# Nanobody changes against a Chloroflexota DinB-like protein

Target sequence: MSEDTREQLISKLETSQRQLTALLNSVADNQDWQPSPDAWSFRYQAAHLATVEKEAYWDRVTRIAAGENPHFEPYFNTGRDFSQHELGNSLREWAVTRRKIIDFVRSLPQEKITLTGTHDTFGTITVLDVLQGMLDHDREHLGELTQLVADCRTEVQHS

Starting nanobody: QVQLQESGGGLVQSGGSLRLSCAASRNINIFSYMGWYRQAPGNQRELVASIVKSGRTFYVDSVKGRFTISRDIAENTVYLQMNSLNPEDTAVYYCKGFRTTSPLEGEYWGKGTQVTVSS

A model of the two together, with the target as the first chain:
């Protein structure tokens, strides 16, 4: 499933979080900007990152490591109202949860690393597979945000 | 908004092969994952295989070594190569795309294609 070691995955997750945080901080003064109805605002992006980490990823790693053999469905934010979530606060909450996940996984004994759960999309997964999924998710957001930040800067300069 | 259309199903003898195609009406890179699911009569729809945007693939144990999911981004198509088919593989096969990072997030399903494996 994953070719990265535990420490390699953790290092990559720390890097991707730093990159996303830097991008989102750079547009905090325009956190409600949207290029179209087909894109989230930066406020929503930050709130999404914080909530998926807390409500999905933390739950997944802890329940797999507890030996519960859990089953997971895809995570959605559909219908969520993030209008009261300030971008900077969301990034701080995300950082707290990411640190908790990283510290938790780093401290796991080897026998817990082999425990599994199941996911509607990915089949049988370990804690390390959850980390790889987090990295995939971070990288998808990073690609989207890189373009959105550039578009926001162009629009603000020209409008 | 996005439409997925499966093709390539049919009747095949046990031990045979089929290749399913799932054509998307838009660039498949909008999906975080795509996958194949199947549903036999009286059963729940179940995962068969999936592929994430980075290209990594996942399979359920019952199809490992026999089925291969792949994609052709230029053609906006995801494939399922099914080899060494047996009667237990008989089902309607559905293509799914999963979109996130957008207000249009959600699951996108095709209409399905029938695969029937005779003994």
């Amino acid at each position: 499933m994953s070719e990265d070691t535990r420490e390699q995955l953790i290092s990559k997750l720390e890097t991707s979080q730093r990159q996303l945080t830097a991008l989102l901080n750079s547009v905090a003064d325009n956190q409600d900007w949207q290029p179209s109805p087909d894109a989230w605002s930066f406020r929503y992006q930050a709130a999404h990152l914080a909530t998926v980490e807390k409500e999905a990823y933390w739950d997944r790693v802890t329940r797999i490591a507890a030996g519960e053999n859990p089953h997971f469905e895809p995570y959605f934010n559909t219908g969520r109202d993030f209008s009261q979530h300030e971008l900077g606060n969301s990034l701080r909450e995300w950082a707290v949860t990411r640190r908790k996940i990283i510290d938790f996984v780093r401290s796991l004994p080897q026998e817990k690393i082999t425990l599994t759960g199941t996911h509607d999309t990915f089949g049988t997964i370990t804690v390390l597979d959850v980390l790889q999924g987090m990295l995939d998710h971070d990288r998808e957001h990073l690609g989207e945000l890189t373009q959105l930040v550039a578009d926001c800067r162009t629009e603000v300069q020209h409008s | 908004q996005v439409q997925l259309q499966e093709s390539g199903g049919g009747l095949v003898q046990s031990g045979g092969s089929l290749r399913l195609s799932c054509a998307a009406s838009r660039n498949i890179n909008i999906f975080s994952y795509m996958g194949w699911y199947r549903q036999a009569p009286g059963n729940q729809r179940e995962l068969v295989a999936s592929i994430v945007k980075s290209g990594r693939t996942f399979y359920v144990d019952s199809v490992k070594g026999r089925f291969t999911i792949s994609r052709d981004i230029a053609e906006n198509t995801v494939y399922l190569q099914m080899n060494s088919l047996n009667p237990e593989d008989t089902a309607v096969y559905y293509c799914k795309g999963f979109r996130t990072t957008s207000p249009l997030e959600g699951e996108y399903w095709g209409k399905g294609t029938q695969v029937t494996v005779s003994s």

The target was a DinB-like domain-containing protein from Chloroflexota, possibly just one of its domains. The site included a helical face carrying Gln132, Asp136, His137, Glu140, His141 and Glu144, and a loop and strand region around Asp120, Thr121 and Phe122. Other loops contributed Asp38 to Trp40 and the stretch from Glu73 to Thr78.

The structures were modeled, so every effect on binding is a prediction, not a measurement. Each round made one change to the running best nanobody, the binder. Numbering is sequential along each chain and follows no antibody scheme.

## Round 1: S102G

Binder Ser102, in CDR3, only grazed target Asp38 and Trp40. Binding was predicted to be diminished by S102G, and the starting design stayed. The glycine formed a backbone hydrogen bond to target Trp40, but binder Thr101 stopped packing against target Glu140. Glycine's flexibility may have loosened the loop by more than the new bond repaid.

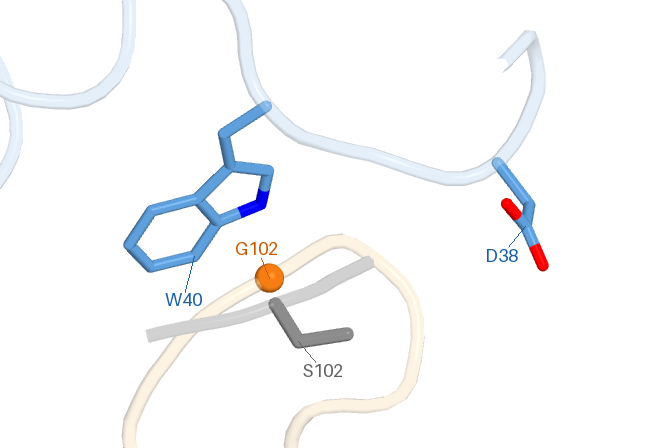
S102G near target Asp38 and Trp40, with the old side chain gray, the new one orange and target residues blue. These views use one predicted model apiece and draw its polar contacts as dashes; the text counts only contacts that most of the models share.

## Round 2: F58L

Binder Phe58, in CDR2, rested against target Phe122. With F58L in the binder, predicted affinity roughly held, and the change was not kept. Leucine only brushed target Met1 and Phe122. Binder Ser50 lost its hydrogen bond to the target Thr121 backbone, while binder Tyr37 gained one there and binder Lys53 formed a salt bridge with target Glu144. These shifts may have balanced out.

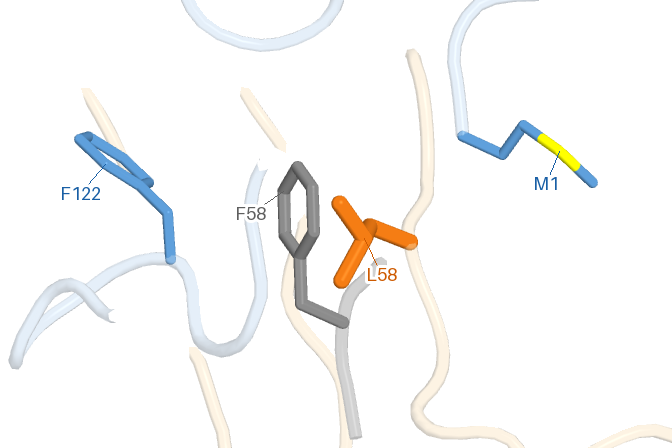
F58L with target Met1 and Phe122.

## Round 3: S32V

Binder Ser32, in CDR1, hydrogen-bonded to target Glu140. For predicted binding, S32V was detrimental, so it was dropped. Valine has no hydroxyl to offer a carboxylate, and it found no lasting contact with the target. It probably gave up the hydrogen bond without reaching far enough to pack in its place.

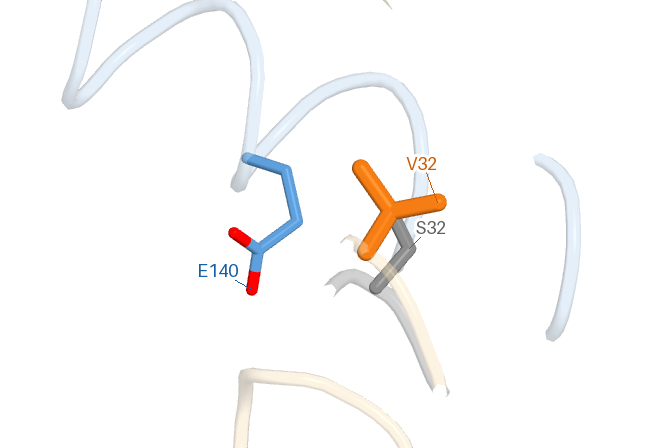
S32V with target Glu140.

## Round 4: S50A

Binder Ser50, in CDR2, lay against target Thr121 and hydrogen-bonded to its backbone. S50A reduced modeled binding and was set aside. Alanine made no steady contact, and binder Leu47 and Val52 came away from target Thr121 and Phe122, respectively. Removing the hydroxyl while adding nothing in return likely loosened the hold on this patch.

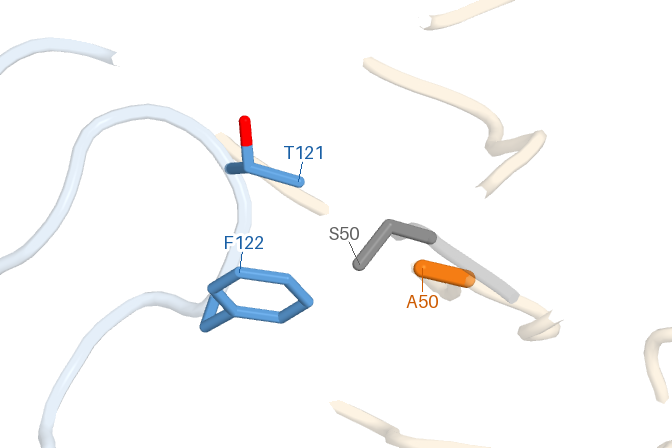
S50A with target Thr121 and Phe122.

## Round 5: L104S

Binder Leu104, in CDR3, made only glancing contact with target Asp38. When L104S went in, expected affinity stayed about level, and leucine was retained. Serine touched the same aspartate just as lightly. Since a hydrophobic side chain and a small polar one fared alike, the position probably contributed little to the interface.

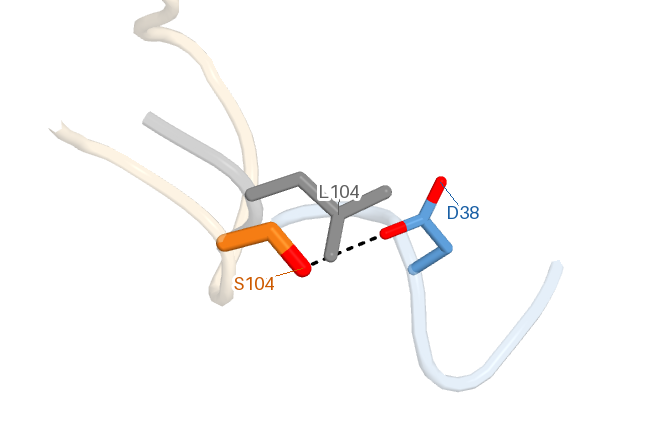
L104S with target Asp38.

## Round 6: T101P

Binder Thr101, in CDR3, sat against target Glu140, His141 and Glu144. T101P was unfavorable for predicted binding and was discarded. Proline lay against target Trp40 and His141 but left both glutamates. It cannot hydrogen-bond through its side chain and it restricts the backbone, either of which could be a poor fit for this polar stretch of helix.

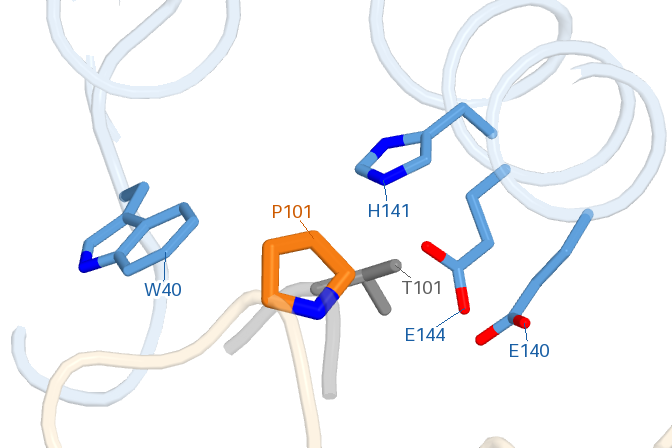
T101P with target Trp40, Glu140, His141 and Glu144.

## Round 7: F98L

Binder Phe98, in CDR3, leaned on target Pro74 and Phe76. Predicted binding was enhanced by F98L, and this design became the running best. Leucine kept the same partners, although binder Val52 lost contact with target Phe122. The contacts did not explain the gain, but a smaller, more flexible hydrophobic side chain may have fitted this loop more easily.

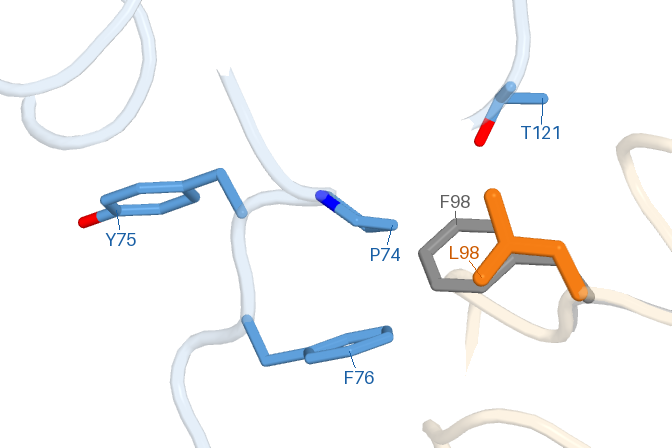
F98L with target Pro74, Tyr75, Phe76 and Thr121.

## Round 8: Y33S

Binder Tyr33, in CDR1, pressed against target Thr121 and Phe122. With Y33S added to the F98L design, predicted affinity rose, and both changes were carried forward as the running best. Serine only skimmed target Thr121, while binder Val52 regained its contact with target Phe122. The tyrosine may have crowded the patch, so that removing its ring let neighboring residues settle closer.

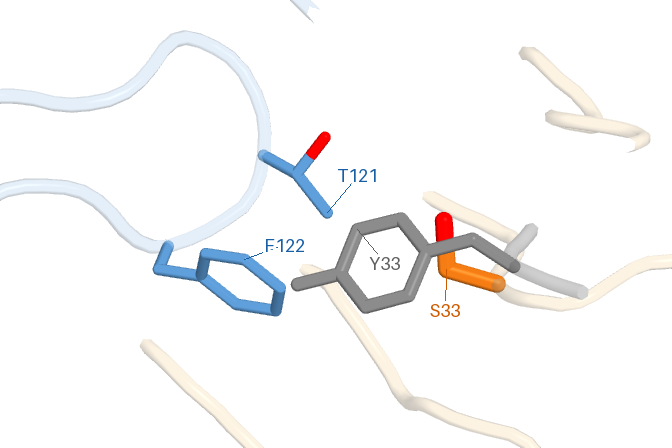
Y33S with target Thr121 and Phe122.

## Round 9: R56Q

Binder Arg56, in CDR2, lay along target Gln132 and formed a salt bridge with target Asp136. For modeled binding, R56Q was harmful, and arginine stayed. Glutamine held no steady contact, and a hydrogen bond that binder Thr101 had by then formed with target Glu140 also disappeared. The shorter, neutral side chain probably lacked the reach and charge to engage the aspartate.

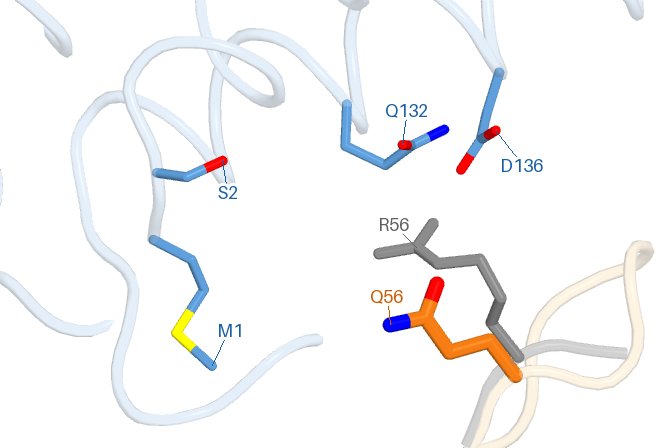
R56Q with target Met1, Ser2, Gln132 and Asp136.

## Round 10: S32F

This round placed phenylalanine at binder position 32, where serine still hydrogen-bonded to target Glu140. Predicted binding was essentially unaffected by S32F, which was not adopted. The ring lay against target Phe122, Asp136 and Glu140, and binder Thr100 picked up a hydrogen bond to that glutamate, though binder Val52 left target Phe122. Unlike valine, phenylalanine seemed large enough to replace the lost bond with packing.

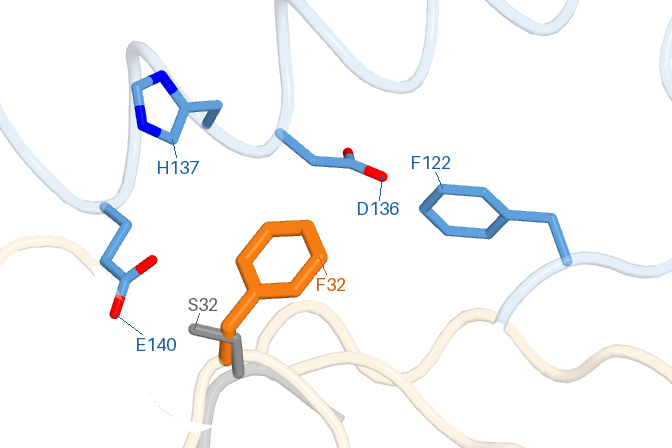
S32F with target Phe122, Asp136, His137 and Glu140.

## Round 11: S32D

Binder Ser32, the hydrogen-bond partner of target Glu140, was next changed to aspartate. With S32D in place, expected affinity fell, and serine remained. Aspartate made no lasting contact, and binder Thr101 lost both its hydrogen bond and its packing with target Glu140. A negative charge this near the glutamate was probably repelled, disturbing the surrounding contacts too.

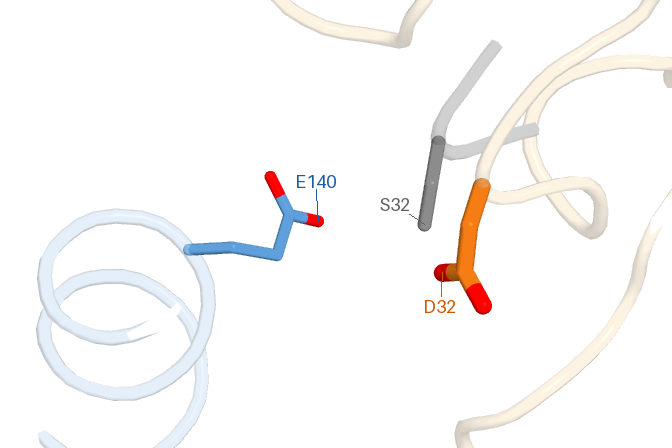
S32D with target Glu140.

## Round 12: R56H

Histidine replaced binder Arg56, which reached target Gln132 and paired with target Asp136. R56H was detrimental to predicted binding and was left out. Like glutamine, histidine found no stable partner on the target. It is shorter than arginine and mostly uncharged at neutral pH, so both results suggested that this position needed a long, positive side chain.

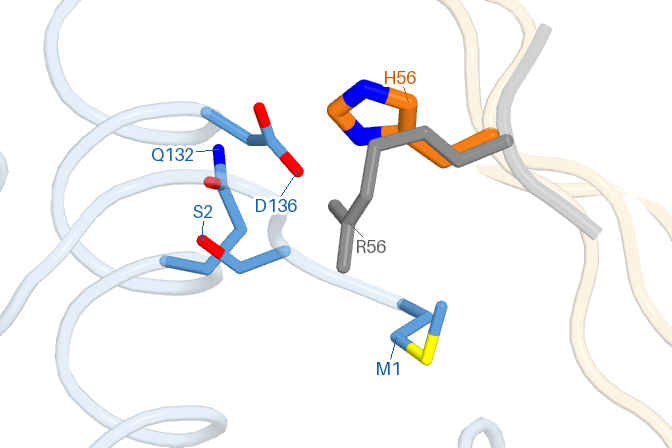
R56H with target Met1, Ser2, Gln132 and Asp136.

## Round 13: T101H

In the running best, binder Thr101 hydrogen-bonded to target Glu140 and Glu144 and rested against Glu140 and His141. Modeled binding was about the same with T101H, so threonine stayed. Histidine hydrogen-bonded to target His137, His141 and Glu144 and lay against Trp40, Glu140 and His141. Binder Ser32, however, lost its bond to target Glu140, which may have offset the broader contact.

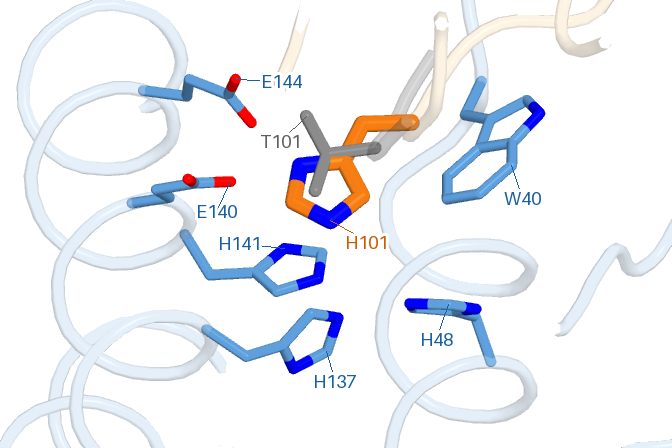
T101H with target Trp40, His48, His137, Glu140, His141 and Glu144.

## Round 14: T101D

Binder Thr101, bonded to target Glu140 and Glu144, was then changed to aspartate. When the binder carried T101D, predicted affinity held roughly steady, and the change was not kept. Aspartate hydrogen-bonded to target His48, His137 and His141 and packed against Trp40, His48 and His141. Binder Ser32 and Lys53 lost their bonds to target Glu140, with the lysine pairing with Glu144 instead. The histidines apparently gave the carboxylate partners that it had lacked at position 32, making up for those losses.

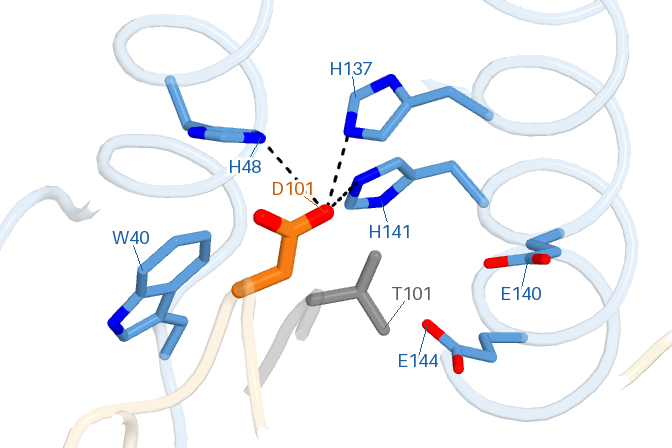
T101D with target Trp40, His48, His137, Glu140, His141 and Glu144.

## Round 15: S50Y

Tyrosine replaced binder Ser50, which touched target Thr121 and bonded to its backbone. For predicted binding, S50Y was about neutral, and the running best stood. The ring settled against target Phe122 as binder Val52 and Phe58 lost their contact with it. Binder Tyr37 moved its hydrogen bond from the backbone of target Asp120 to that of Thr121. Tyrosine seemed to supply compensating packing that alanine could not.

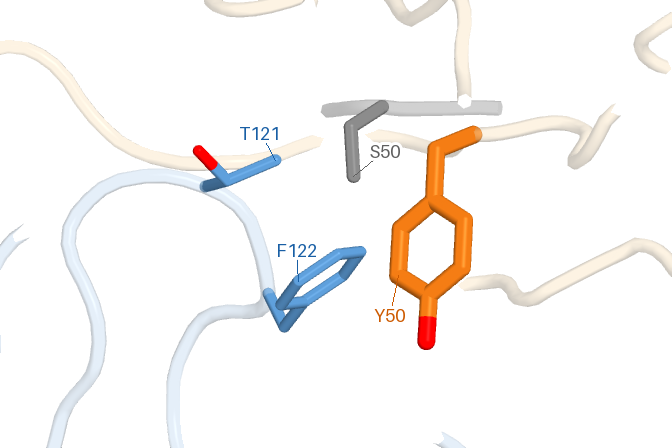
S50Y with target Thr121 and Phe122.

## Round 16: S33L

Binder Ser33, introduced in round 8, made only faint contact with target Thr121. Predicted binding was weakened by S33L, and serine was retained. Leucine pressed against target Thr121 and Phe122, as tyrosine had, but binder Ser50 stopped packing against Thr121 and binder Thr101 lost its bond to target Glu140. Bulk at position 33 again appeared to cost more among its neighbors than it gained directly.

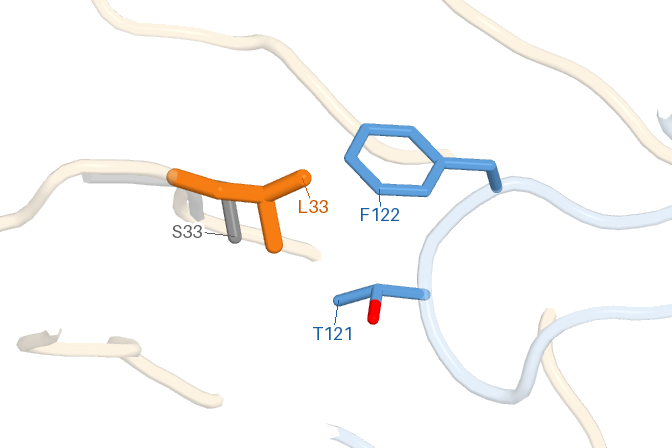
S33L with target Thr121 and Phe122.

## Round 17: S50R

Binder Ser50, still touching target Thr121 and bonded to its backbone, was changed to arginine. With S50R, predicted affinity fell sharply, and the change was dropped. The binder could not be placed reliably on the target, so the contacts offered no explanation. Because tyrosine had been tolerated, size alone was an unlikely cause. Burying a long, charged side chain beside target Phe122 may have been the problem.

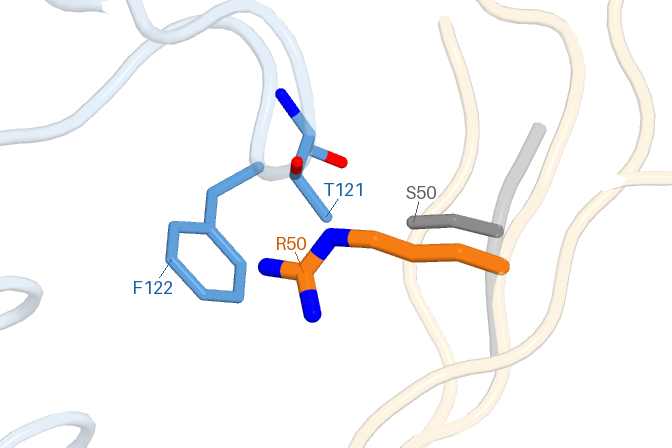
S50R with target Thr121 and Phe122.

## The final design

Final nanobody: QVQLQESGGGLVQSGGSLRLSCAASRNINIFSSMGWYRQAPGNQRELVASIVKSGRTFYVDSVKGRFTISRDIAENTVYLQMNSLNPEDTAVYYCKGLRTTSPLEGEYWGKGTQVTVSS

The best design overall carried F98L and Y33S. It was predicted to bind far better than the starting nanobody, and its interface was modeled with confidence.

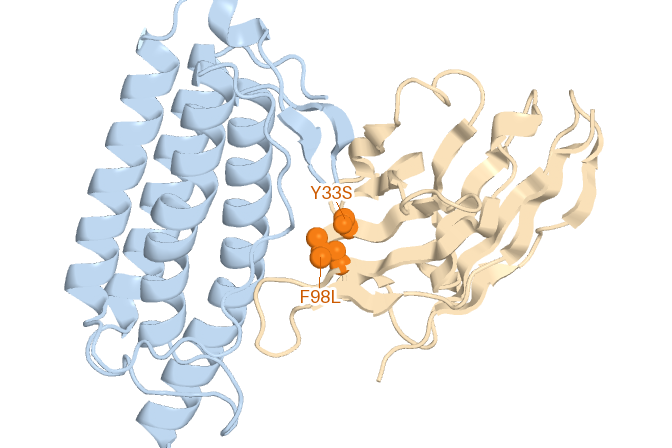
The final complex, with the target pale blue, the binder pale orange and the side chains that differ from the start as orange spheres.

## What this target wants from a binder

On the acidic helix, the predictions favored positive charges and hydrogen-bond donors. Binder Arg56 paired with target Asp136, and neither glutamine nor histidine could stand in for it. Binder Lys53, never varied, formed a salt bridge with target Glu140. At binder position 32, serine's hydroxyl or phenylalanine's packing served about equally, while valine and aspartate were disfavored. Binder position 101, beside the target's histidines, accepted polar threonine, histidine or aspartate, but proline was disfavored.

Around target Thr121 and Phe122, the predictions favored an uncrowded fit, with small serine preferred to tyrosine or leucine at binder position 33. Position 50 accepted serine for its hydrogen bond or tyrosine for its packing; alanine and especially arginine were the residues to avoid. Binder Val52 and Phe58 lay against target Phe122, though leucine was tolerated at 58. Binder Tyr37 and Lys96, both untested, held target Asp120 by a backbone hydrogen bond and a salt bridge, respectively.

Along the target's loops, the predictions favored leucine over phenylalanine at binder position 98, against target Pro74 and Phe76. They also favored serine over glycine at binder position 102, while leucine and serine fared alike at 104. Binder Pro103 rested on target Ala39 and Trp40, and binder Glu105 hydrogen-bonded to target Asn77 and Thr78, though neither was varied. Binder Glu107 touched target Phe76 but sat near the like charges of target Glu73 and Asp120, a possible liability that no round tested.